Q: The target is a glutaredoxin domain-containing protein from Peptoniphilus.

Target sequence: MIKLFISSLCPDCPAALDYVKKHGIKVQIIDITSSMKALKFYLKYRDRHPYFKSIKREGKVGVPLFMIDNGRRFYTLEEFSRL

Starting nanobody, numbered sequentially: QVQLQESGGGLVMTGGSLRLSCAVSGRTSSIKAVAWFRQAPGKEREFVSGMILRIGLTYSADSVKDRFTISRDKTKNTVYLQMNSLKPEDTAVYYCAAARERRRRLLTKEKDYDYWGQGTQVTVSS

Modelled complex:
């Protein structure tokens, strides 16, 4: 199961959506600005998972982001495209 | 070392559905990717849908991405292709394929795959 975290306000997110569409890649898209539920789901990982330590230090939201199997692995678009 | 056997092909009306199965046997732990290809009469074999096993990433050719879904049952070592909203242009022999290595990001070419099944015929009638 692959999830893609995005926000409609994120300038880098359209590129991730275009990549997924272009290659017919199956993902569950979660727009963290679409509801408090979506935001809270994302923050469950962003606040606690070690992957996000540098992201938080740099003051970044951390999207777009691919998540494998509810936190097993995380990839930026650049990393995901190299898989 | 690895054997692939397709089943589930047949005749179906336009708009219908079929599910193809690919039984994978032998040294299955060495397989990194699986895919479905198809070949219509007089045409080259073309990529349909693929899966990278380690992360469960699935991807599909543009012409089928909204209608076909690749999946896997790990417990049965079986790969599936669910084909919905079938059209006459989907008529082809469908092949299951498996790769031991990933030499590129997404494996969409015949040469990316090391093992091949015998094929199963799908015919979509008007």

A: All the structures and binding outcomes here come from prediction, and none from experiment.

Q: The first round puts phenylalanine in place of the binder's Arg105, in CDR3. What happens?

A: Predicted binding is weaker. Arg105 only grazes the target's Arg82 and Leu83, and with phenylalanine the model cannot place the binder reliably. A flexible, polar side chain may suit this edge better than a ring. The starting design remains the reference.

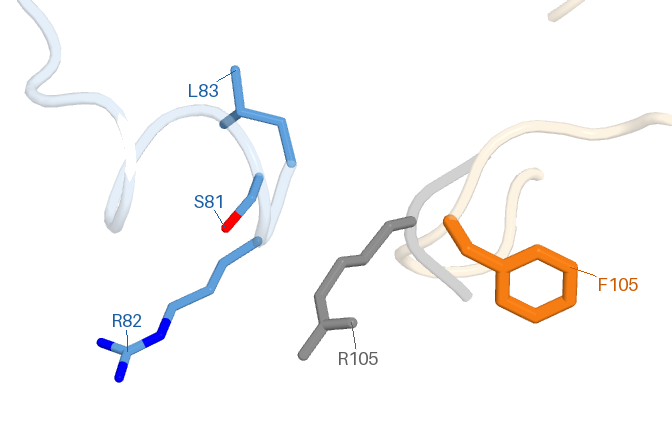
Phenylalanine in place of Arg105 near Ser81, Arg82 and Leu83, with the old side chain gray, the new one orange and target residues blue. These views use one predicted model apiece and draw its polar contacts as dashes; the discussion ignores those that don't recur across predictions.

Q: What about valine in place of Ile55 and aspartate in place of Tyr59, both in CDR2?

A: Predicted affinity decreases sharply, and the pair is dropped. Ile55 lightly touches a mostly hydrophobic target patch including Ile68, Tyr75 and Leu83, while Tyr59 skims the target's His23, Gly24 and Ile25. Both replacements shed nonpolar surface, but the variant's pose is uncertain and either could be responsible.

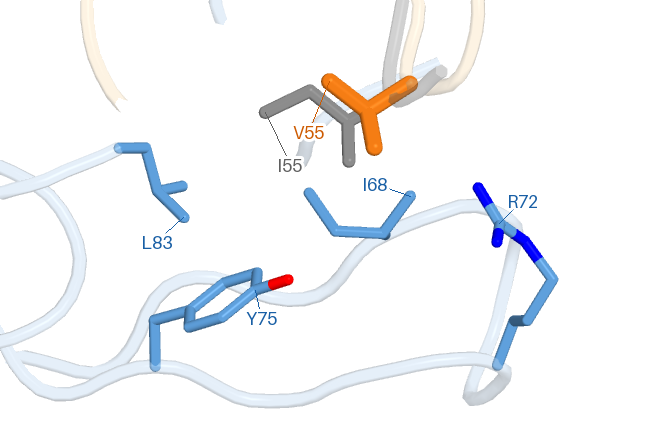
Valine in place of Ile55, laid onto the earlier pose, near the target's Ile68, Arg72, Tyr75 and Leu83.

Q: And glycine in place of Arg104, in CDR3?

A: This is a predicted gain and becomes the reference. Arg104 has no steady contact, whereas glycine brushes the target's Ser81, Arg82 and Leu83. The binder's Leu57 also gains packing against the target's Ile25. Removing a long, positive side chain may help the loop settle beside Arg82.

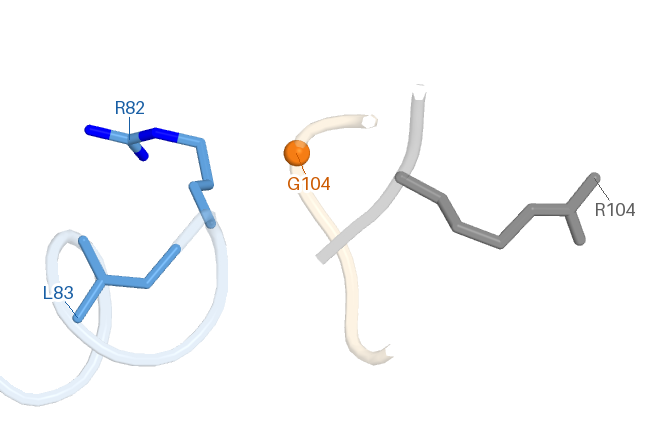
Glycine in place of Arg104, with the old binder laid onto the new pose, near the target's Arg82 and Leu83.

Q: How does phenylalanine fare in place of both Ile55 and CDR3's Leu106?

A: The binder is much less likely to bind, by the model, so neither is kept. In the reference, Ile55 rests against the target's Ile68 and Leu83, and Leu106 against its His23. No dependable pose survives. One of the rings may be too bulky, but this round cannot say which.

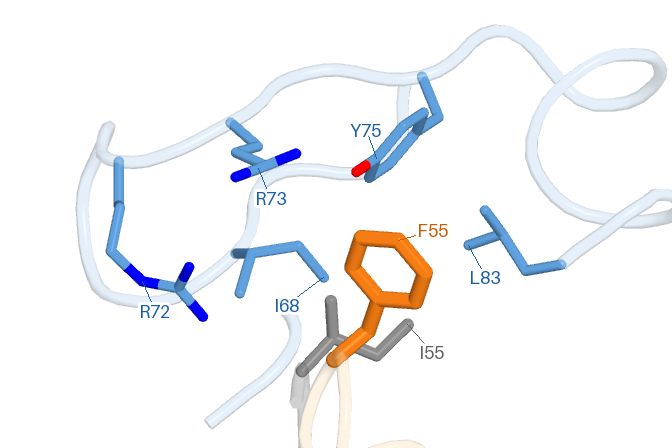
Phenylalanine in place of Ile55, near the target's Ile68, Arg72, Arg73, Tyr75 and Leu83.

Q: What comes of aspartate in place of Gly56 in CDR2, with serine in place of Lys111 in CDR3?

A: Predicted affinity increases, and both carry forward. Position 56 grazes the target's Ile2 before and after, position 111 makes no steady contact, and the binder's Ile52 and Ile55 actually lose packing on the target's Leu83. Contacts don't explain the gain, though lowering the binder's positive charge might suit a target rich in lysine and arginine.

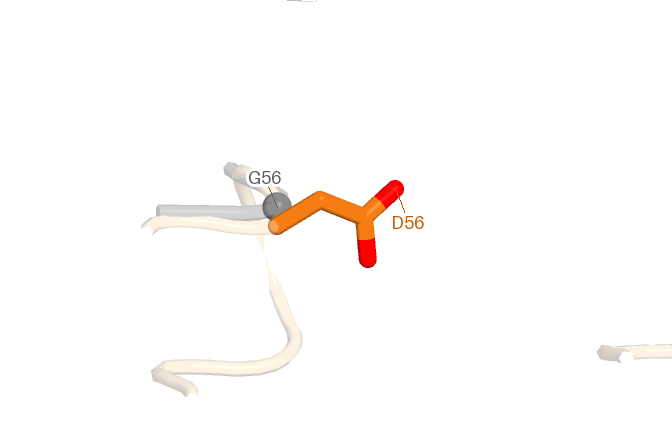
Aspartate in place of Gly56, with no target residue close enough to draw.

Q: Next is isoleucine in place of Ala33, in CDR1.

A: The mutation is computed to be favorable and joins the reference. Neither side chain makes steady contact with the target, but the binder's Ile52 regains its packing on the target's Leu83. The larger residue may act indirectly, by supporting CDR2.

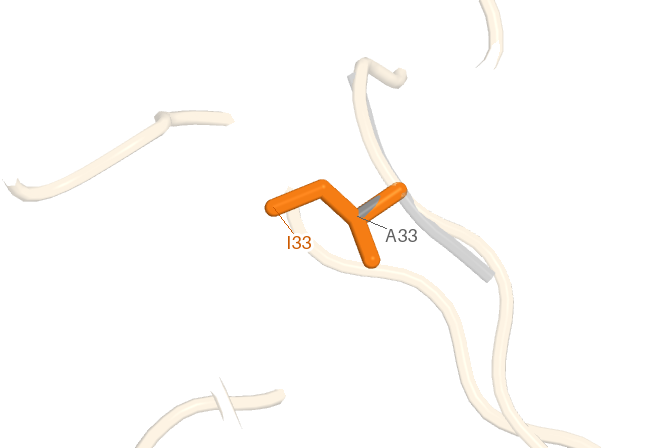
Isoleucine in place of Ala33, with no target residue near enough to show.

Q: And next door, tyrosine in place of Lys32?

A: Predicted binding is about the same, so the reference keeps lysine. Lys32 has no lasting contact, and tyrosine only just reaches the target's Leu83, apparently too lightly to matter.

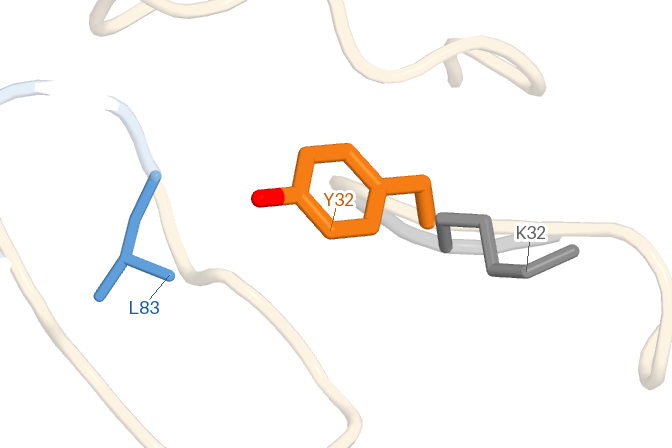
Tyrosine in place of Lys32, near the target's Leu83.

Q: What does threonine do in place of Leu57, in CDR2?

A: It brings a large predicted loss and is discarded. Leu57 nestles against the target's Ile2, Ile25 and Phe80, and without it the pose is unresolved. Threonine is shorter, polar and branched near the backbone, so it probably cannot fill that hydrophobic site.

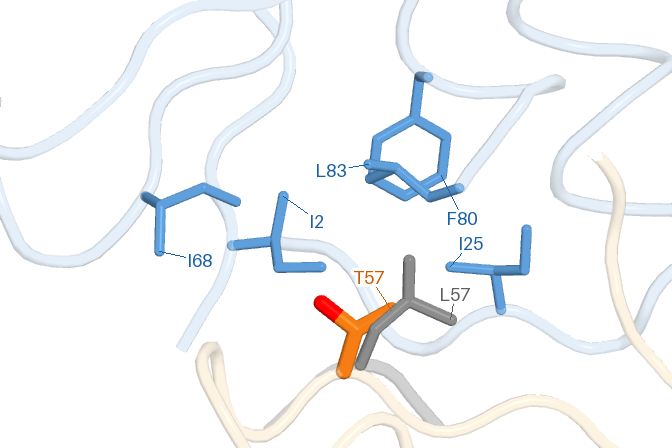
Threonine in place of Leu57, amid the target's Ile2, Ile25, Ile68, Phe80 and Leu83.

Q: Suppose arginine returns in place of Gly104?

A: Predicted binding is much weaker, and glycine stays. Where glycine makes only glancing contact, arginine now lies against the target's Arg82 and forms a backbone hydrogen bond with its Leu83. The binder's Ser60 and Leu106 gain contacts too. None of this explains the loss, although bringing two arginines together may be costly.

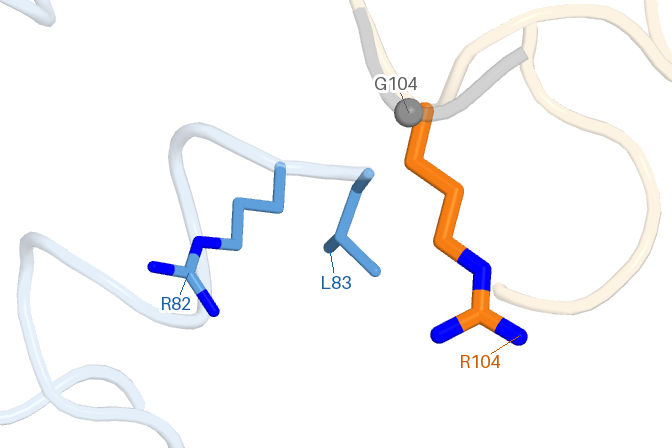
Arginine in place of Gly104, near the target's Arg82 and Leu83.

Q: What about an uncharged residue, phenylalanine, in place of Gly104?

A: Predicted affinity falls steeply, leaving the reference unchanged. Glycine sits at the end of the target's last helix, by Ser81 and Arg82, while the variant finds no convincing pose. Charge alone cannot account for both losses here, so small size or backbone freedom may be what counts.

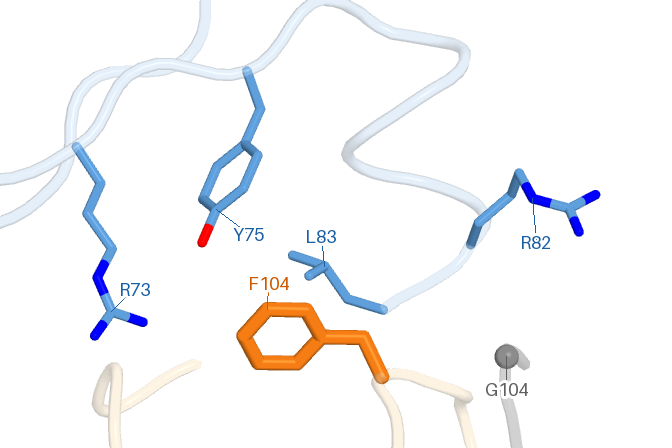
Phenylalanine in place of Gly104, laid onto the earlier pose, near the target's Arg73, Tyr75, Arg82 and Leu83.

Q: How about arginine in place of Tyr59, together with tyrosine in place of Leu106?

A: The pair is computed to be strongly unfavorable and is set aside. Both original residues meet the target around His23, and the variant cannot be placed with confidence. A ring at 106 again accompanies a loss, but the mutation at 59 could equally be the cause.

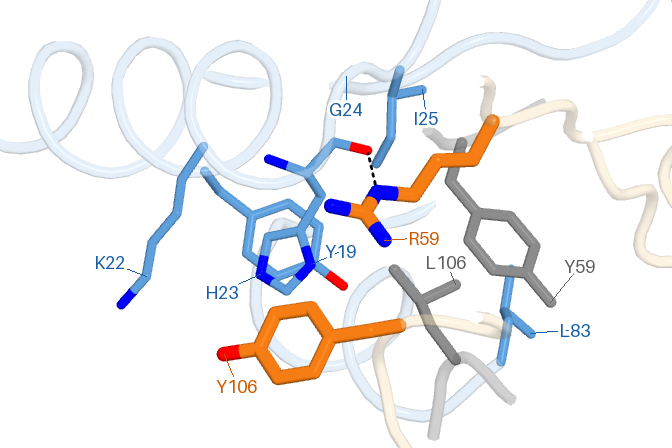
Arginine in place of Tyr59 and tyrosine in place of Leu106, near the target's Tyr19, Lys22, His23, Gly24, Ile25 and Leu83.

Q: And isoleucine in place of both Leu57 and Arg105?

A: A large predicted loss follows, so the reference stands. With no reliable pose, Leu57's fit against the target's Ile2, Ile25 and Phe80 is no longer supported. Isoleucine branches early, like threonine, so shape may matter at 57, but losing Arg105 is also a suspect.

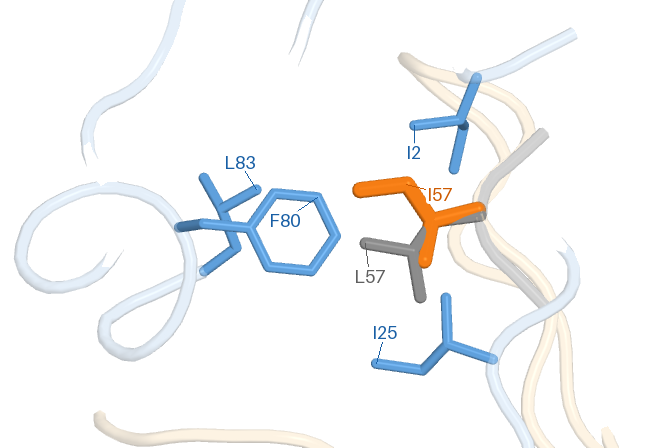
Isoleucine in place of Leu57, near the target's Ile2, Ile25, Phe80 and Leu83.

Q: What happens with lysine in place of Arg54 and phenylalanine in place of Ile55, in CDR2?

A: Predicted binding is stronger, giving a new reference. Lys54, like arginine, leaves a positive charge near the target's Arg73. Ile55 packs only against the target's Ile68, while Phe55 also reaches Arg73 and Leu83. Meanwhile the binder's Ile52 loses its hold on Leu83, and Leu57 its hold on Ile25.

The ring's broader coverage plausibly helps, though neither mutation is isolated. Its success here casts suspicion on Phe106 in the fourth round, but the surrounding sequence has also changed.

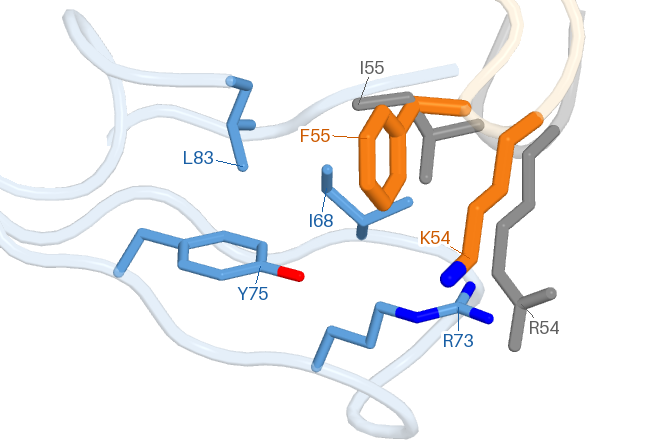
Phenylalanine in place of Ile55 and lysine in place of Arg54, near the target's Ile68, Arg73, Tyr75 and Leu83.

Q: What about serine in place of Tyr59?

A: By the model, the binder is far less likely to bind, and tyrosine is retained. Tyr59 only skims the target's His23, Gly24 and Ile25, yet serine leaves the pose uncertain. The ring may brace the binder's own structure, which would also fit the losses involving aspartate and arginine here.

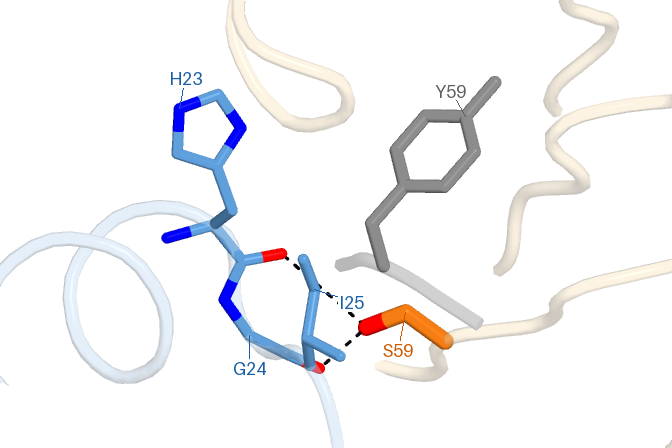
Serine in place of Tyr59, near the target's His23, Gly24 and Ile25.

Q: And proline in place of Arg105?

A: Predicted affinity decreases greatly, so arginine stays. Its light contact with the target's Ser81, Arg82 and Leu83 gives way to an unsettled pose. Proline restricts the backbone, but phenylalanine also loses here, suggesting that arginine contributes something its contacts don't reveal.

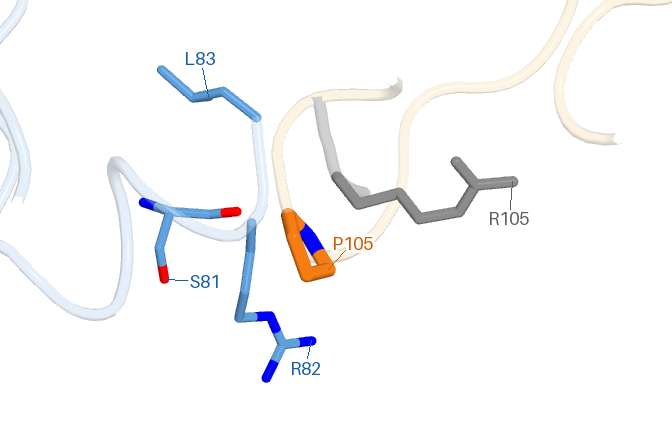
Proline in place of Arg105, near the target's Ser81, Arg82 and Leu83.

Q: What does tyrosine do in place of Gly104?

A: It is computed to be very unfavorable and is not kept. Glycine's close approach to the target's Arg82 and Leu83 is replaced by no trustworthy pose. As with arginine and phenylalanine, a large side chain seems to suit this loop poorly.

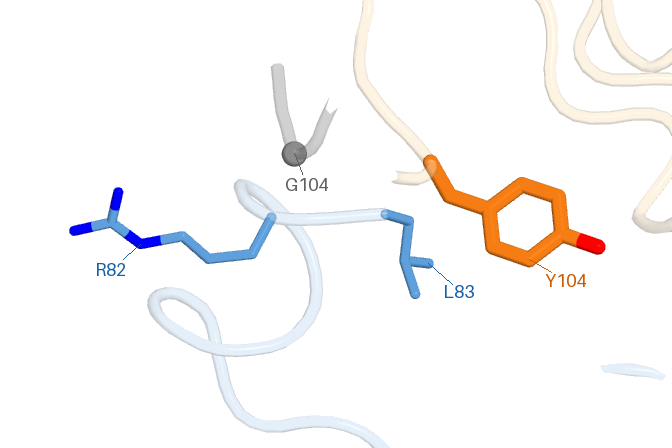
Tyrosine in place of Gly104, laid onto the earlier pose, near the target's Arg82 and Leu83.

Q: Which design is best overall?

A: The reference from the thirteenth round, carrying Ile33, Lys54, Phe55, Asp56, Gly104 and Ser111. Its predicted binding is much stronger than the starting design's, and its interface is modelled confidently.

Final sequence: QVQLQESGGGLVMTGGSLRLSCAVSGRTSSIKIVAWFRQAPGKEREFVSGMILKFDLTYSADSVKDRFTISRDKTKNTVYLQMNSLKPEDTAVYYCAAARERRGRLLTKESDYDYWGQGTQVTVSS

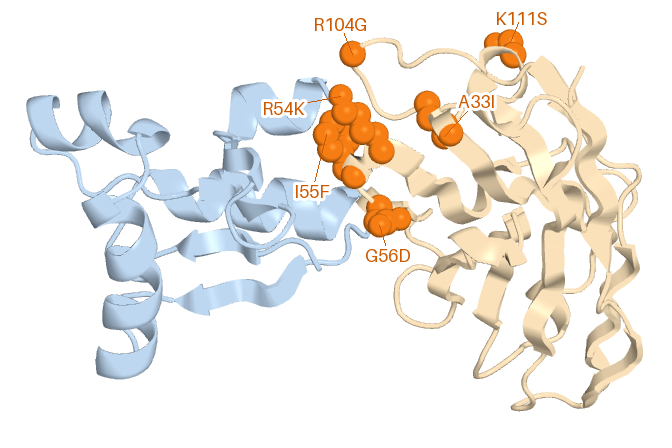
The whole final complex, with the target pale blue, the binder pale orange and side chains that differ from the start as orange spheres.

Q: What does this target want from a binder?

A: The predictions favor a hydrophobic CDR2, with Leu57 against the target's Ile2 and Phe80, and Phe55 across its Ile68, Arg73 and Leu83. Nearby, the binder's Leu106 rests on the target's His23. The framework contributes too: Ser60 hydrogen-bonds backbone to backbone with His23, while Lys65 bonds to the backbone of the target's Lys21 and lies against its Gly24.

Around those anchors, the predictions favor glycine at 104, tyrosine at 59 and arginine at 105, despite their light contacts, and isoleucine at 33 behind the interface. They disfavor large side chains at 104, a short polar one at 57, and phenylalanine or proline at 105. Rings at 106 and isoleucine at 57 also look risky, though they appear only in paired mutations.